Mutations in a nanobody directed at an XVIPCD domain-containing protein

The target is an XVIPCD domain-containing protein from Xanthomonas albilineans.

Target sequence: HPDHALNQSIRAQVERLHTRNGICPTNKTLDHLTASVALNARESGLARVDQLHFNADKSAILAERKSDGFDFLPRFSSTNIQQAMQTPPEQAYQQMAAETQRQADAQQMIQQQMAQSRQGPSQGR

Starting nanobody, numbered sequentially along the chain: QVKLEESGGGLVQAGGSLRLSCAASGRTSSGVMDGWFRQTPGKERELVAAINKFIPLTHYADSVKGRFTISRDNAKSTVYLQMNSLKPEDTAVYYCAAISGLGEVKYWGPGTQVTVSS

This is the structural model for those sequences.
């Protein structure tokens, strides 16, 4: 399942982010933050999360996809920590799975339209 | 809607310095990064520098690394571009930009001309 690998990576990163900052997170904190960070990353179109950051007052976590040869700018999603702790992880994962499906359906429609264009002008209108 | 206004452009001799400012007004929920782009006639706008609004991360085009510094004053909702060791090839219209987490420019400023004479 494509979301499983992303979720595992994010969980490890949430734990490391906390421990690097001298915080010992509970399993509840890890579960809630992982789910909301993963959802927000998917909704922002991040295929991977390269690094997590706290903002200055530790009220939010930013997920960074670093720039590369195809995107000049890094990309970010933001997760409010208080809101994440109030959002059940199962709800966030259900919303993430729905978003993943929407992205897959959109890609399939693009591929079908490209195939129709190659079949001839009358099918392209 | 966010309104961006640049200032600080002008004419400067090669080797000189300028400091550009970009003041933002309006609703502040518009983006994750602020940036500076530049454009010469006949070319596309190119990224010069970007700074994250929430964490201390900056990004620079290779052509300006070590010479330009982007910074932000959160209290004034203002972004700065300090341009040192200016070269004639830095001549361009400089645009301030509000950038989403997806890397999309949400708002552009009107631009300010920087001209570097030899």
């Amino acid at each position: 399942h494509p979301d499983h690998a992303l979720n595992q990576s994010i969980r490890a990163q949430v734990e490391r982010l906390h421990t690097r900052n001298g915080i010992c997170p509970t399993n509840k904190t890890l579960d809630h933050l992982t789910a909301s960070v993963a959802l927000n990353a998917r909704e922002s179109g991040l295929a991977r999360v390269d690094q997590l950051h706290f903002n200055a007052d530790k009220s939010a976590i930013l997920a960074e996809r670093k720039s590369d040869g195809f995107d000049f700018l890094p990309r970010f999603s933001s997760t409010n920590i208080q809101q994440a702790m109030q959002t059940p992880p199962e709800q966030a994962y259900q919303q993430m799975a729905a978003e993943t499906q929407r992205q897959a359906d959109a890609q399939q429609m693009i591929q079908q339209q490209m195939a129709q264009s190659r079949q001839g002008p009358s099918q392209g209108r | 809607q966010v309104k961006l206004e640049e200032s600080g452009g002008g004419l400067v001799q090669a080797g000189g310095s300028l400091r550009l400012s970009c003041a933002a007004s309006g609703r502040t929920s518009s983006g994750v990064m602020d940036g500076w782009f530049r454009q010469t006639p006949g070319k596309e706008r190119e990224l010069v520098a970007a700074i994250n609004k929430f964490i201390p991360l900056t990004h620079y085009a290779d052509s300006v690394k070590g010479r330009f510094t982007i910074s932000r004053d959160n209290a004034k909702s203002t972004v700065y571009l300090q341009m040192n060791s200016l070269k004639p090839e830095d001549t361009a219209v400089y645009y301030c930009a509000a950038i989403s987490g997806l890397g999309e420019v949400k708002y552009w400023g009107p631009g300010t001309q920087v001209t570097v004479s030899s």

All structures and effects on binding described here are computed, and none has been tested experimentally.

The mutation L102F is predicted to weaken binding relative to the starting design, which serves as the reference until a mutant improves on it. Leu102, in the binder's CDR3, rests against target Ser44 and forms a backbone hydrogen bond to target Arg75. The mutant has no reliably modeled pose, which may mean that a rigid ring fits poorly here.

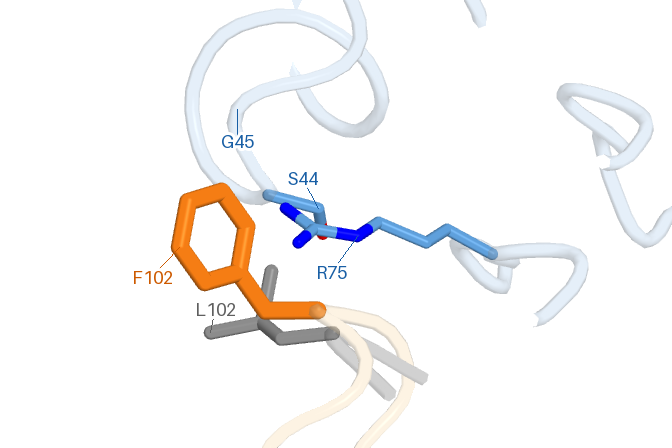
L102F near target Ser44, Gly45 and Arg75, with the old side chain gray, the new one orange and target residues blue. Throughout, dashed lines are the polar contacts of just the one model drawn; the discussion ignores those that don't recur across predictions.

The F54L+L57P mutant is predicted to bind more weakly than the reference. In the original CDR2, Phe54 contacts target Leu62, and Leu57 contacts target His53 and Phe76. The mutant's placement is uncertain. Either loss of the ring or proline's constraint on the backbone could be responsible.

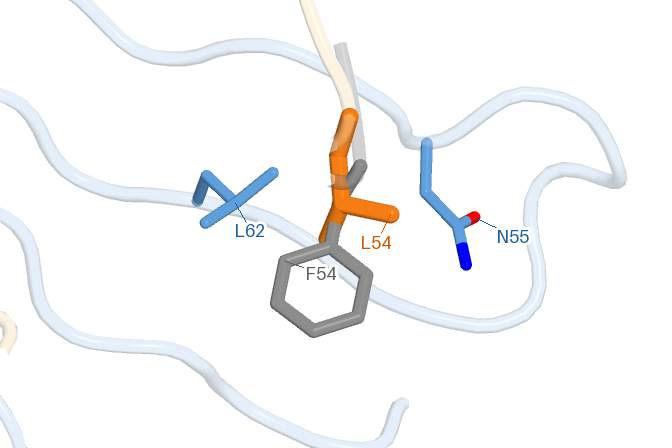
F54L with target Asn55 and Leu62.

When introduced into the binder, M33F improves predicted binding. Met33 in CDR1 lies against target Pro74 and Phe76, and phenylalanine keeps both while reaching Leu73. Elsewhere, binder Ala50 and His59 gain contact with target Leu73 and binder Ile55 with target Phe76, while binder Leu57 loses its packing against target His53. The ring probably covers this nonpolar patch more fully than flexible methionine. This mutant becomes the reference.

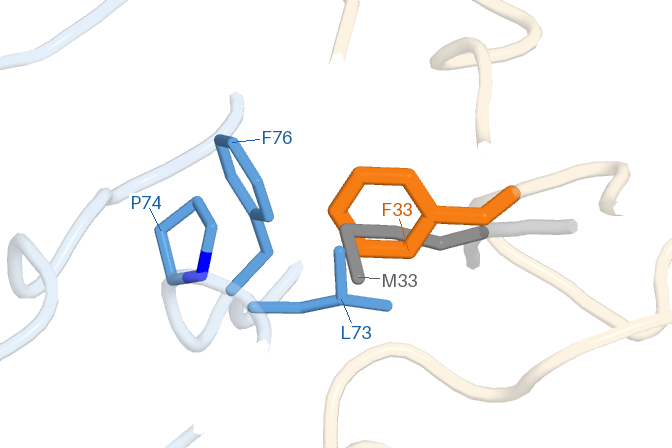
M33F with target Leu73, Pro74 and Phe76.

Mutant N52I+I99V shows a large loss in computed affinity. In the reference, Asn52 in CDR2 only grazes target Leu62 and Phe76, and Ile99 in CDR3 meets target Leu73. No dependable complex emerges for the mutant. Branching at position 52 might crowd the loop, or the shorter valine might fall short of Leu73, but the effects cannot be separated.

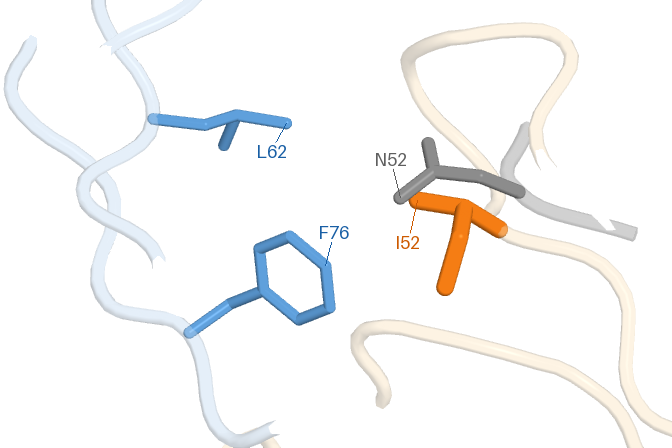
N52I with target Leu62 and Phe76.

If the binder takes on L102W, its engagement with the target is expected to be severely impaired. Leucine's contact with target Ser44 and the backbone bond to target Arg75 give way to an ill-defined binding mode. Together with L102F, this suggests that the site has little room for aromatic side chains.

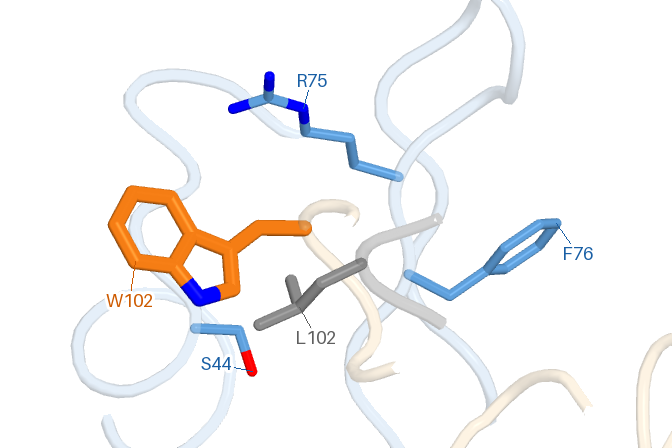
L102W with target Ser44, Arg75 and Phe76.

Against the target, the H59F mutant is predicted to perform worse than the reference. His59 in CDR2 contacts target Leu73, whereas phenylalanine contacts both Leu73 and Pro74, so packing does not explain the loss. Histidine's polar ring may simply suit these surroundings better.

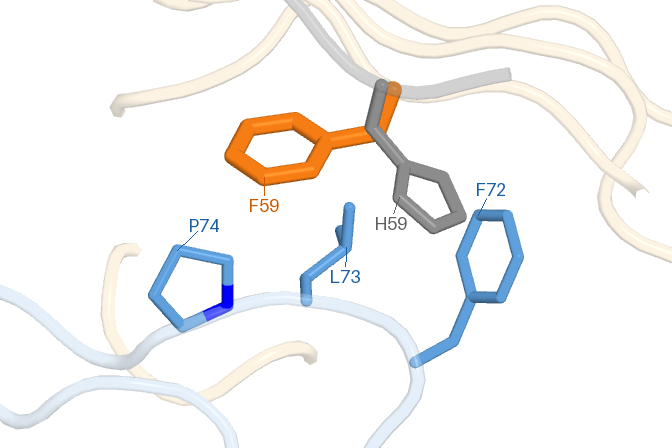
H59F with target Phe72, Leu73 and Pro74.

The mutation K53R leaves predicted binding essentially unchanged. Neither lysine nor arginine at this CDR2 position makes lasting contact with the target, and the positive charge is conserved. The reference still carries M33F alone.

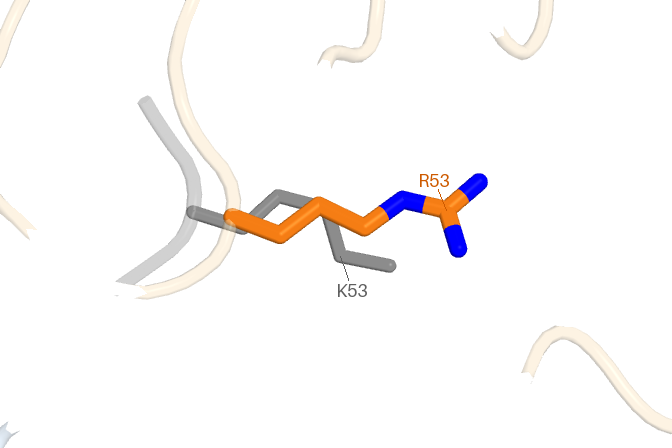
K53R, with no target residue close enough to draw.

The I55M mutant is predicted to show much weaker binding than the reference. Ile55 in CDR2 sits against His53 and Phe76 on the target's strands, and with methionine the binder cannot be placed with confidence. Since both side chains are nonpolar, the compact, branched shape of isoleucine appears to matter.

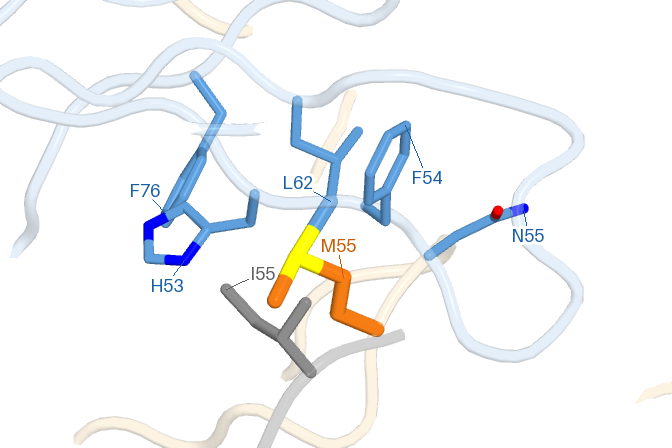
I55M with target His53, Phe54, Asn55, Leu62 and Phe76.

Introducing F33Y+L57K has no appreciable effect on modeled binding. Binder Tyr33 still lies against target Leu73 and Phe76, but exchanges packing against Pro74 for a hydrogen bond to its backbone. Binder Leu57 only skims target His53, Glu64 and Phe76, and lysine merely brushes Glu64 despite their opposite charges. The mutations may each be neutral or may offset one another, and neither is kept.

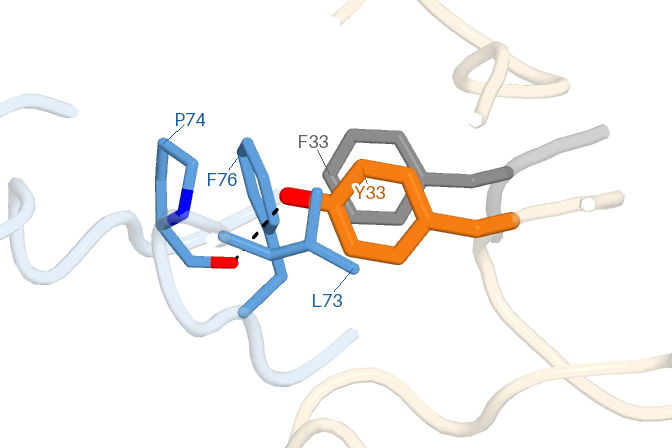
F33Y with target Leu73, Pro74 and Phe76.

Mutant L57Q shows a gain in computed affinity. In place of leucine's glancing contacts, binder Gln57 forms a hydrogen bond to target Glu64 and settles against target Phe76. Glutamine seems suited to this boundary between polar and nonpolar surface, since its amide can donate a hydrogen bond to a carboxylate while its methylene groups can lie along a ring. The reference becomes M33F+L57Q.

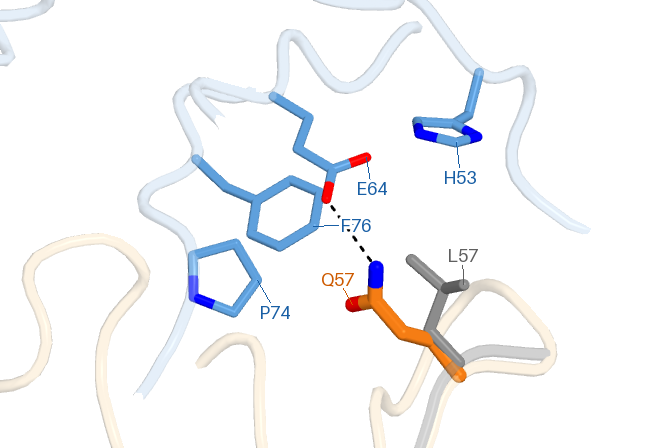
L57Q with target His53, Glu64, Pro74 and Phe76.

If the binder takes on V32F+L102N, its engagement is expected to be enhanced. Val32 in CDR1 contacts only target Phe76, whereas Phe32 spreads across Leu62, Phe76, Ser77 and Ser78. Binder Asn102 gives up leucine's contact with target Ser44 but retains the backbone bond to target Arg75. The ring's wider coverage is a plausible source of the gain, although neither mutation is examined alone. Both join the reference.

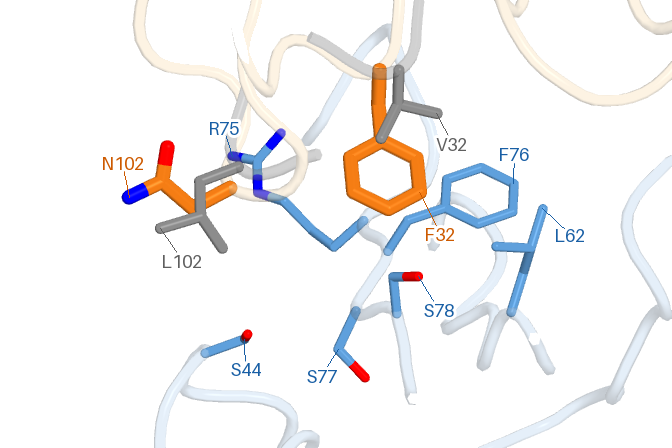
V32F+L102N with target Ser44, Leu62, Arg75, Phe76, Ser77 and Ser78.

The S30G+P56D mutant is expected to perform on par with the reference. Binder positions 30 in CDR1 and 56 in CDR2 have no persistent target contact before or after mutation, which may explain why added flexibility and a negative charge are tolerated. Neither mutation is carried forward.

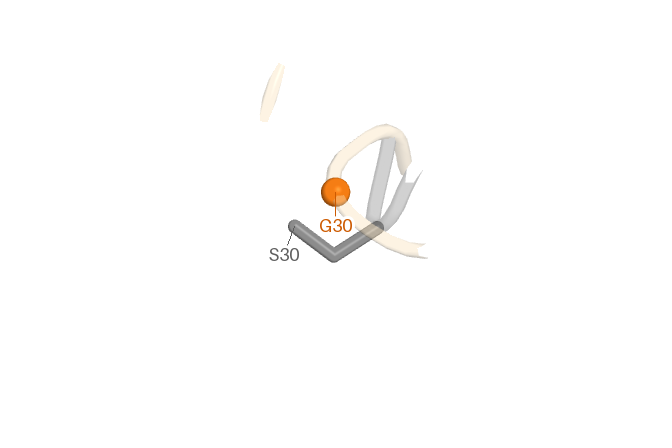
S30G, with no target residue near enough to show.

With N52Y+F54H, predicted binding is greatly weakened relative to the reference. Binder Asn52 lightly touches target Phe76 and binder Phe54 leans on target Leu62, but the mutant has no well-defined pose. Tyrosine may be too bulky, or histidine too polar a partner for leucine. As in the earlier mutants at these positions, paired mutations leave the cause unresolved.

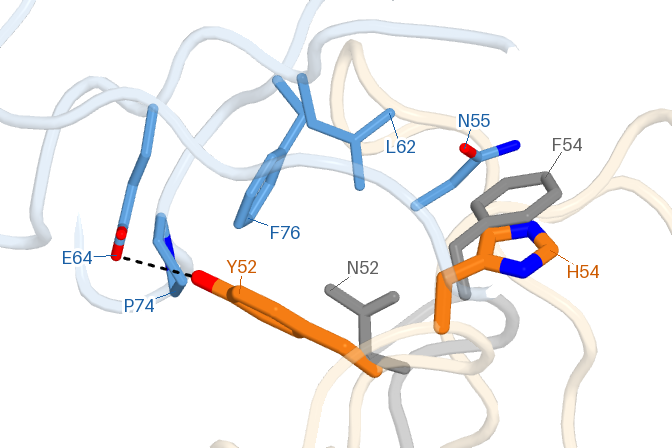
N52Y+F54H with target Asn55, Leu62, Glu64, Pro74 and Phe76.

The F32I+Q57L mutant is predicted to bind less well than the reference. Binder Ile32 keeps target Phe76 but loses Leu62, Ser77 and Ser78. Restoring binder Leu57 removes the hydrogen bond to target Glu64 and leaves only faint contact with Glu64 and Phe76. Both losses could contribute, as each undoes interactions that accompanied an earlier gain.

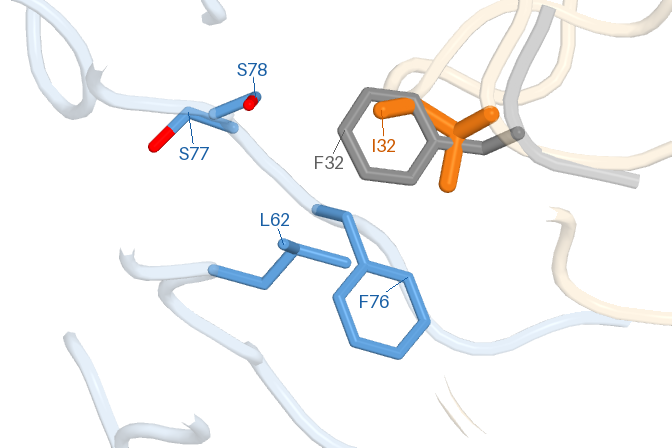
F32I with target Leu62, Phe76, Ser77 and Ser78.

When introduced into the binder, G31I has little or no predicted effect on binding. Neither residue at this CDR1 position engages the target consistently. Neighboring Phe32 loses its contact with target Leu62, suggesting that this particular contact is dispensable. The reference is retained.

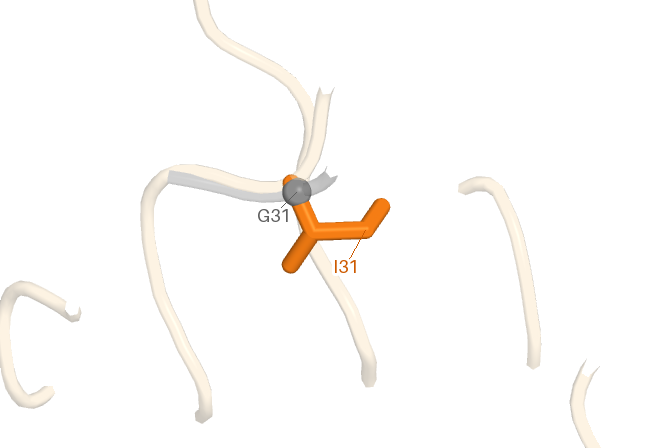
G31I, with no target residue close enough to appear.

The best design is V32F+M33F+L57Q+L102N, which has a confidently modeled interface and is predicted to bind far better than the starting nanobody.

Final sequence: QVKLEESGGGLVQAGGSLRLSCAASGRTSSGFFDGWFRQTPGKERELVAAINKFIPQTHYADSVKGRFTISRDNAKSTVYLQMNSLKPEDTAVYYCAAISGNGEVKYWGPGTQVTVSS

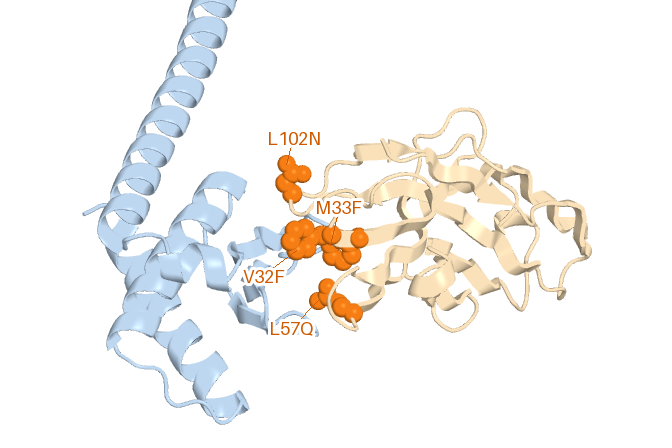
The final complex, with the target pale blue, the binder pale orange and the side chains of V32F+M33F+L57Q+L102N as orange spheres.

The predictions favor a binder that covers the target's nonpolar surface at Leu62, Leu73, Pro74 and Phe76. Phenylalanine is favored at binder position 33 and, on evidence from paired mutations, at 32. Branched Ile55 meets target His53 and Phe76, while Gln57 supplies an amide for target Glu64. Binder Phe54 covers target Leu62, and binder Ala50, His59, Ile99 and framework Leu47 gather around target Leu73. In CDR3, Gly101 and Asn102 make backbone hydrogen bonds to target Phe76 and Arg75, respectively, and a modestly sized side chain appears sufficient at 102.

The predictions disfavor large aromatic residues at binder position 102, methionine at 55 and phenylalanine at 59. They also support keeping Asn52, Phe54 and Ile99 and avoiding proline at 57, although that evidence comes only from double mutants. The mutations examined at positions 30, 31, 53 and 56, which lack stable target contacts, offer no predicted benefit.